# Substitutions in a minibinder against a Nocardia phage protein

A tryptophan on a β-strand, with glutamates close by, marked the site studied on a putative virion-associated phage protein from Nocardia. The starting design against this target was a 66-residue minibinder. All structures and binding outcomes described here came from computation, and none was measured.

Target sequence: MSSPEAPKVKDPAAVLDYRFQWGRGPFATAPPWLEDTETITSKQITVQPAGLTVEESEITPDGKDVVVWLSGGTVSATYEVACQITTTLSRTDVRRMSIYVLER

Starting binder sequence: GKLPVLVRVGDEEYTIEVPDLKNRETFRVTLPTKKGDLTVVIWRTAKGRLNHYVVAKSNIDYSVSL

Structure prediction before any mutation:
Amino acid sequence: MSSPEAPKVKDPAAVLDYRFQWGRGPFATAPPWLEDTETITSKQITVQPAGLTVEESEITPDGKDVVVWLSGGTVSATYEVACQITTTLSRTDVRRMSIYVLER
Amino acid sequence: GKLPVLVRVGDEEYTIEVPDLKNRETFRVTLPTKKGDLTVVIWRTAKGRLNHYVVAKSNIDYSVSL
Repeated sequence: MSSPEAPKVKDPAAVLDYRFQWGRGPFATAPPWLEDTETITSKQITVQPAGLTVEESEITPDGKDVVVWLSGGTVSATYEVACQITTTLSRTDVRRMSIYVLER
Repeated sequence: GKLPVLVRVGDEEYTIEVPDLKNRETFRVTLPTKKGDLTVVIWRTAKGRLNHYVVAKSNIDYSVSL
């Protein structure tokens, strides 16, 4: 069972970048999910419920992370942003984060 | 000109002078921090947005101001 992470906060007027990491483990001694030479070949971003706009998403140049730029959202709403990847070893994985929209 | 980018690691502060990158270009600098070498890569996306990632042998806590 994975522990839920605290939501990240976003102003509704902001366009901010958020990162899904596969090239580092969750803590200092944990191995990364990707093998050393393995890289991400595709990505798909979904948002639930609707209301955040995915302005752009990119695989980082080292092929180990996905960065997503998000805009919009309704004040006091929480959104789940999911990133599904495929890799050079034909593996797939999904990571999720929670975005809480709050005026700053 | 160049874009100054601030990187903080513990009590250390570094300024990286990033050239004007074309879309999809990268620029990298290795910082010899007290906590270990931290390679900072600045890159511009296909749509022209700047971002970063880092490479280090250990999990170094840092911040980058872009």

In the starting model, binder strands 4 and 5 met target Trp69, Glu56, Glu58, Asp17 and Arg19, along with the target loop from Thr60 to Asp62. Binder Asn59 reached a second target loop at Arg24 and Ala28. All substitutions were made in the binder, and each mutant was built from and compared with the reference, meaning the best design up to that point.

## 1. Ala46Ser

Ala46Ser ranked about level with the starting design and was not kept. Ala46, in a binder loop, hydrogen-bonded through its backbone to target Glu58. Serine preserved that bond and added another, while binder Tyr53 gained one to the backbone of target Asp62. The extra bonds brought no clear benefit, perhaps because they only replaced bonds to water.

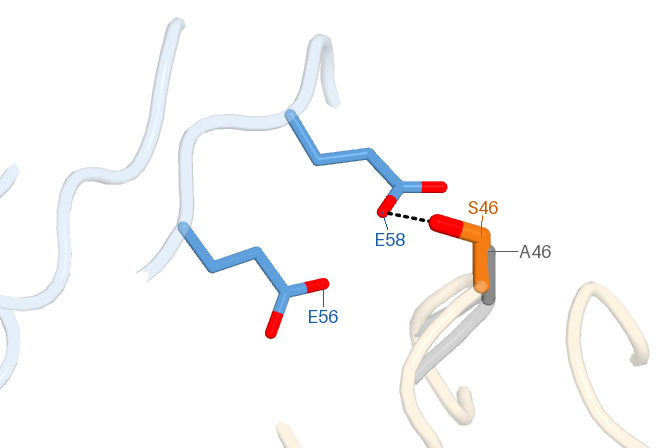
Ala46Ser near target Glu56 and Glu58, with the old side chain in gray, the new one in orange and target residues in blue. Throughout, dashed lines are the polar contacts of just the one model drawn; a bond that most other predictions lack is treated as absent in the text.

## 2. Tyr14His/Trp43Phe/Asn51Asp

Tyr14His/Trp43Phe/Asn51Asp was predicted to bind far worse, and no reliable complex emerged. Tyr14 had made no consistent target contact, whereas Trp43 had rested against target Glu58, Thr60 and Pro61. Asn51 had hydrogen-bonded to target Asp17 and Arg19 and lain against target Val67 and Trp69. This mutant alone could not show which substitution was responsible.

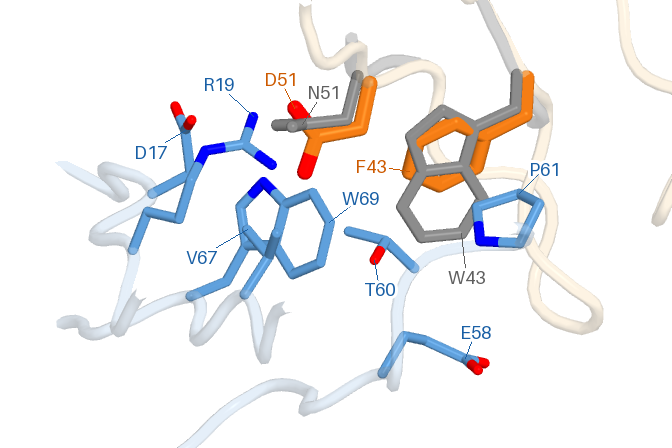
Trp43Phe and Asn51Asp overlaid on the reference pose, with target Asp17, Arg19, Glu58, Pro61 and Trp69.

## 3. Val29Ala/Val55Arg/Ser58Asn

Val29Ala/Val55Arg/Ser58Asn ranked higher and became the reference. Val55, on strand 5, had made no lasting contact, but arginine formed salt bridges with target Asp62 and Asp65 and lay against target Lys64. Binder position 29 stayed out of the interface, and position 58 traded a glancing contact with target Arg24 for one with Ala28. Binder Asn59 also gained contacts with target Arg24 and Phe27. Pairing a positive side chain with two carboxylates was the likeliest source of the gain, although the three substitutions were not separated here.

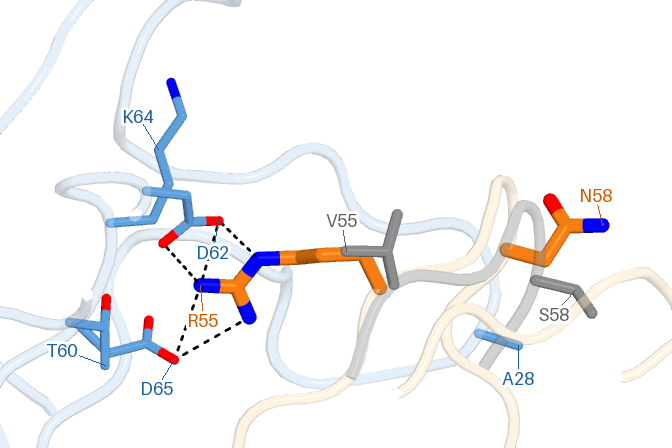
Val55Arg and Ser58Asn with target Ala28, Asp62, Lys64 and Asp65.

## 4. Thr45Val

Thr45Val was expected to hurt binding severely. Thr45, on strand 4, had hydrogen-bonded to target Glu56 while nestled among target Glu56, Glu58 and Trp69; the mutant could not be placed with confidence. Valine has nearly the same shape but carries a methyl in place of the hydroxyl, which suggested that this acidic spot needed a hydrogen-bond donor.

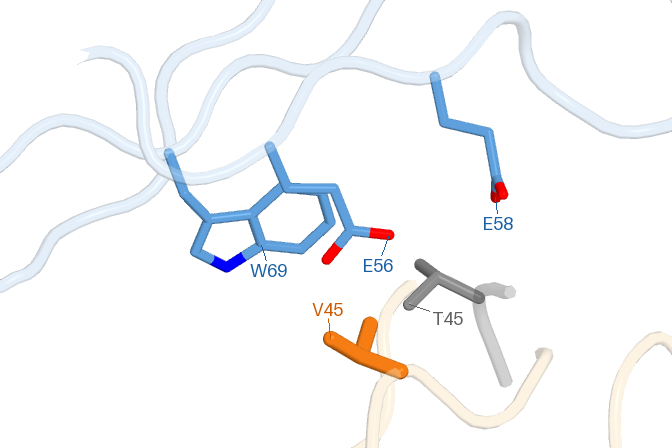
Thr45Val superimposed on the reference pose beside target Glu56, Glu58 and Trp69.

## 5. Asn51Asp

On its own, Asn51Asp ranked far lower and gave no dependable binding mode. Asn51, on strand 5, had hydrogen-bonded to target Asp17 and Arg19 and touched target Trp69. An amide can both donate and accept hydrogen bonds, whereas a carboxylate only accepts and would probably be repelled by target Asp17. This substitution could have sufficed to explain mutant 2.

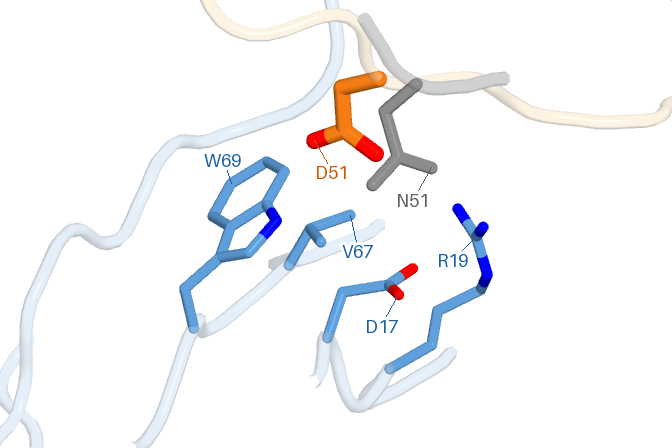
Asn51Asp overlaid on the reference pose among target Asp17, Arg19, Val67 and Trp69.

## 6. Tyr53Asn

Predicted binding was far worse with Tyr53Asn, and the binder's placement became uncertain. Tyr53, on strand 5, had covered target Thr60, Pro61 and Asp62. Aromatic rings pack well against proline, and the small, polar asparagine presumably could not supply an equivalent surface.

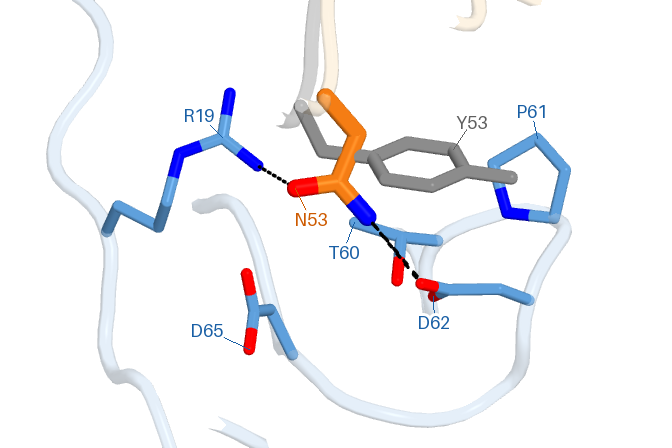
Tyr53Asn with target Arg19, Thr60, Pro61, Asp62 and Asp65.

## 7. Ile60Val

Ile60Val left the ranking essentially unchanged and was not carried forward. Either residue at this loop position only grazed target Arg24, consistent with one methyl group mattering little. Binder Asn59 lost hydrogen bonds to target Arg24 and Ala30 at no evident cost.

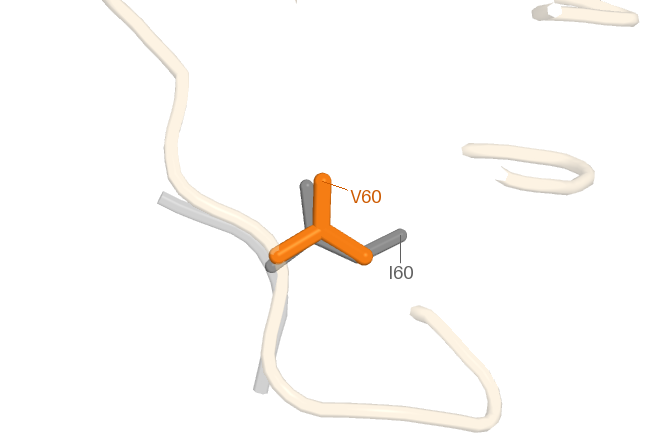
Ile60Val, with no target residue near enough to be drawn.

## 8. Lys47Arg/Asn58Phe/Ile60Val

Lys47Arg/Asn58Phe/Ile60Val ranked lower than the reference. Arg47 reproduced the lysine's hydrogen bond to the backbone of target Glu55 and its contact with target Glu56. Phe58 gave up a faint contact with target Ala28, and Val60 still brushed target Arg24. Between them, binder Asn59 lost contacts with target Arg24 and Gly25. Disturbance of that binder loop was a plausible cause, but no single substitution could be blamed.

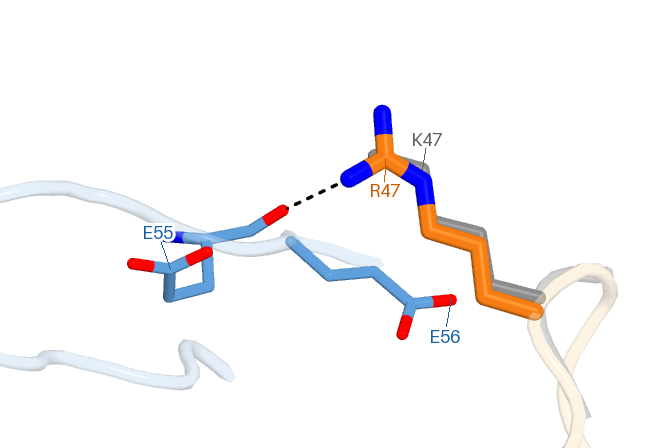
Lys47Arg beside target Glu55 and Glu56.

## 9. Thr26Trp/Ala46Lys/Asp61Glu

Thr26Trp/Ala46Lys/Asp61Glu was expected to hurt greatly, and it yielded no trustworthy complex. Thr26, on strand 3, had sat against target Pro61, Ala46 had bonded through its backbone to target Glu58, and Asp61 had just reached target Arg24. The bulky tryptophan may have crowded the proline, though its effect was not isolated.

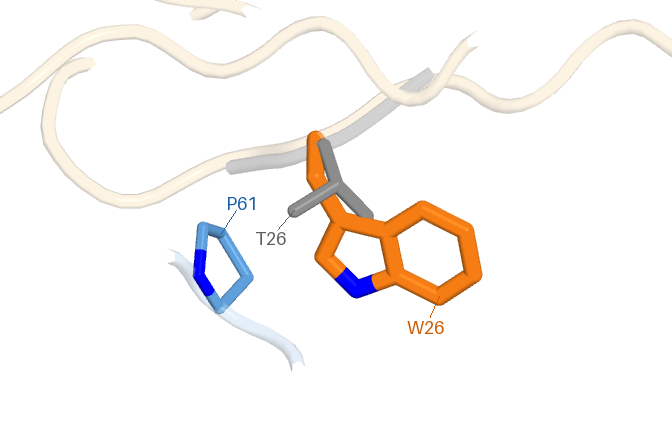
Thr26Trp laid onto the reference pose next to target Pro61.

## 10. Arg55Leu

The Arg55Leu mutant was predicted to bind worse. Leucine lost the salt bridges to target Asp62 and Asp65 and the contact with target Lys64, retaining only a marginal touch on Asp62. Hydrogen bonds from binder Trp43 to target Glu58 and from binder Asn59 to target Gly25 also disappeared. The result supported the inference that the arginine's charge had contributed in mutant 3.

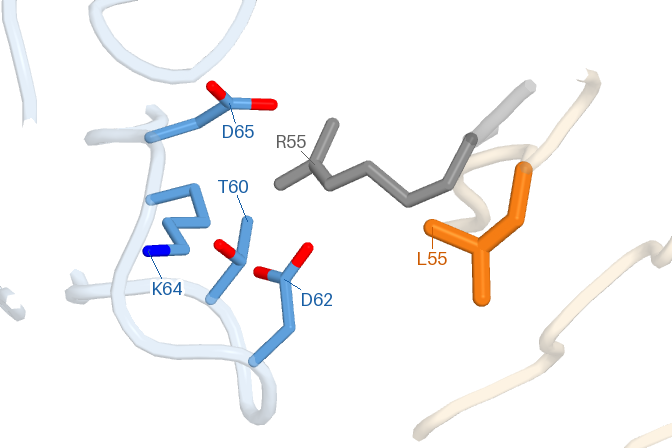
Arg55Leu with target Thr60, Asp62, Lys64 and Asp65.

## 11. Val54Ala

Val54Ala was expected to help, and it was adopted into the reference. Neither residue at this strand 5 position contacted the target consistently, and binder Asn59 lost a backbone hydrogen bond to target Arg24. The contacts therefore did not explain the gain.

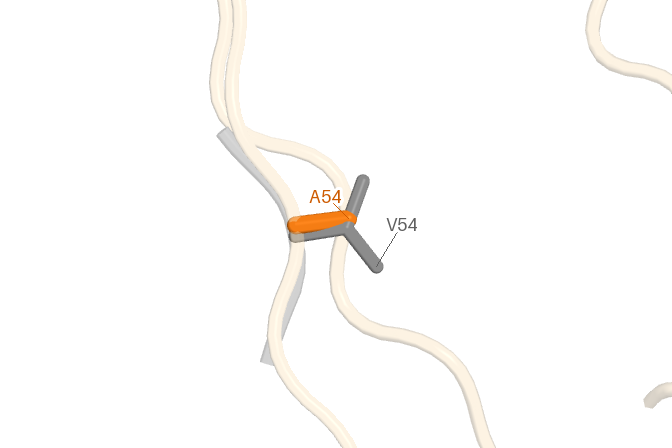
Val54Ala, with no target residue within drawing distance.

## 12. Tyr53Val

Tyr53Val ranked far below the new reference. Valine still touched target Thr60 but no longer reached target Pro61 or Asp62. Binder Val41 picked up a contact with the proline, binder Asn51 exchanged a hydrogen bond to target Trp69 for one to Arg19, and binder Asn59 lost contacts with target Gly25 and Ala28. As both a polar and a nonpolar smaller residue had fared poorly, the ring's reach and breadth probably mattered.

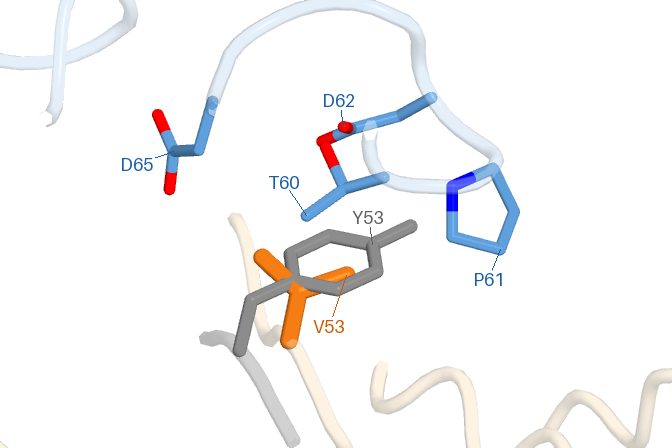
Tyr53Val with target Thr60, Pro61, Asp62 and Asp65.

## 13. Lys2Leu/Asn51Asp/Tyr53Val

Far worse binding was predicted for Lys2Leu/Asn51Asp/Tyr53Val, which found no well-defined position on the target. Lys2 had lain outside the interface. In this reference, Asn51 had touched target Val67 and hydrogen-bonded to target Trp69, while Tyr53 had spanned target Thr60 to Asp62. Both strand 5 substitutions had been damaging alone, so the result said little about Lys2Leu.

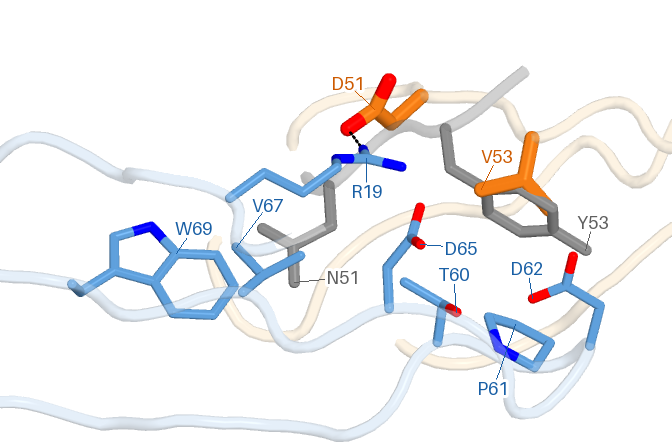
Tyr53Val and Asn51Asp with target Arg19, Pro61, Asp62, Val67 and Trp69.

## 14. Arg49His

Arg49His ranked lower. Arg49, on strand 5, had formed a salt bridge with target Glu56 and leaned on target Trp69. Histidine kept the tryptophan contact but offered the glutamate only a hydrogen bond. Being shorter and mostly neutral, it probably complemented this acidic patch less well.

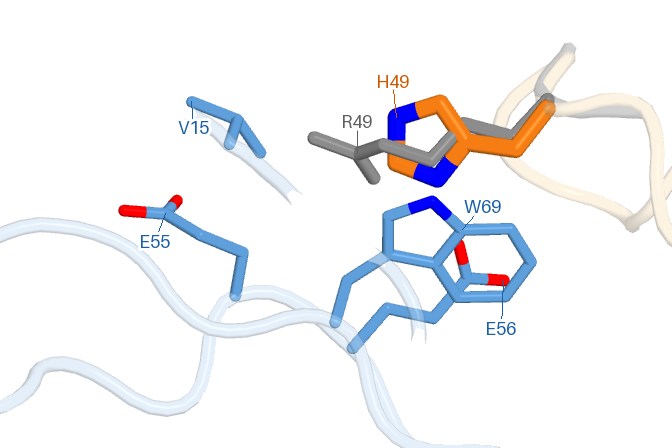
Arg49His with target Val15, Glu55, Glu56 and Trp69.

## 15. Trp43Tyr/Tyr53Trp/Asp61Val

Trp43Tyr/Tyr53Trp/Asp61Val ranked far lower, with no convincing arrangement of the complex. Trp43 had hydrogen-bonded to target Glu58 and, like Tyr53, had pressed against target Thr60 and Pro61. In this reference, binder Asp61 had formed a salt bridge with target Arg24, which valine cannot make. Loss of that charge or a poor fit of either new ring could have been responsible.

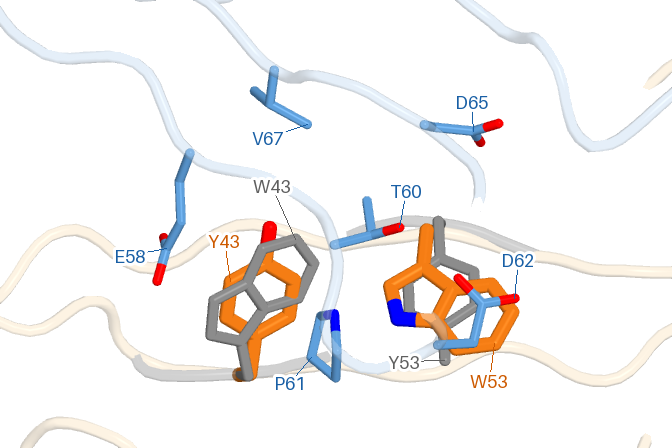
Tyr53Trp and Trp43Tyr overlaid on the reference pose, with target Glu58, Thr60, Pro61 and Asp62.

## 16. Trp43Phe

Trp43Phe was predicted to bind better and became the reference. On strand 4, phenylalanine stayed against target Thr60 and Pro61 but gave up the contacts with target Glu58. New contacts joined binder Thr45, Arg49 and Asn51 to target Trp69, Glu56 and Asp17, respectively, while binder Lys47, Asn51 and His52 each shed an interaction. The smaller ring may have let the neighbouring strands settle more favorably. In mutant 2, any such benefit had probably been masked by Asn51Asp.

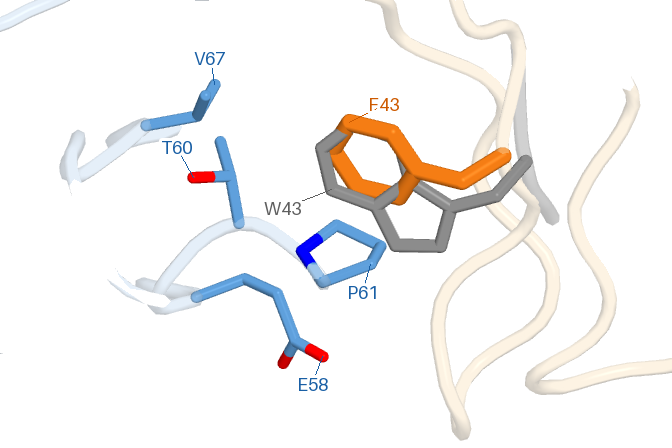
Trp43Phe with target Glu58, Thr60, Pro61 and Val67.

## Resulting design and target preferences

Mutant 16 was the best design overall. It carried Val29Ala/Trp43Phe/Val54Ala/Val55Arg/Ser58Asn, ranked far higher than the start and had a confidently predicted interface.

Final binder sequence: GKLPVLVRVGDEEYTIEVPDLKNRETFRATLPTKKGDLTVVIFRTAKGRLNHYARAKNNIDYSVSL

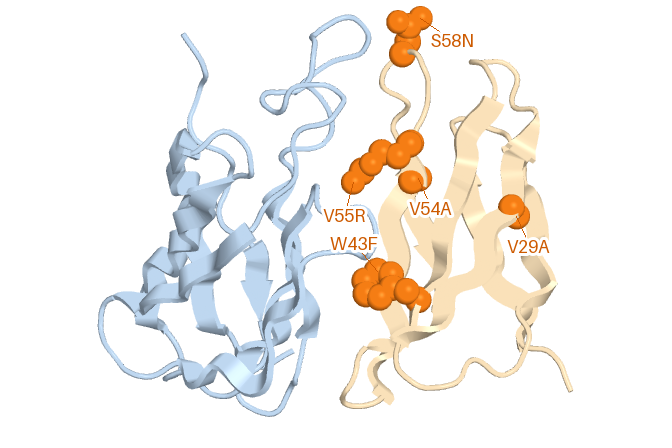
The whole final complex, with the target in pale blue, the binder in pale orange and side chains that differ from the start as orange spheres.

The predictions favored an interface carried by binder strands 4 and 5. Phenylalanine at 43 and tyrosine at 53 supplied aromatic surfaces for target Thr60 and Pro61. Arginines suited the acidic patches, at 49 for target Glu56 and at 55 for target Asp62 and Asp65. Beside target Trp69, neutral hydrogen-bonding groups were preferred: a hydroxyl at binder position 45 and an amide at 51. Alanine was favored over valine at 54 for unclear reasons, and binder Asn59 to Asp61 engaged the target's Arg24 loop, although their side-chain needs remained largely untested.

The predictions argued against a negative charge at binder position 51, a small side chain at 53, loss of the hydroxyl at 45, and removal of the positive charge at 49 or 55.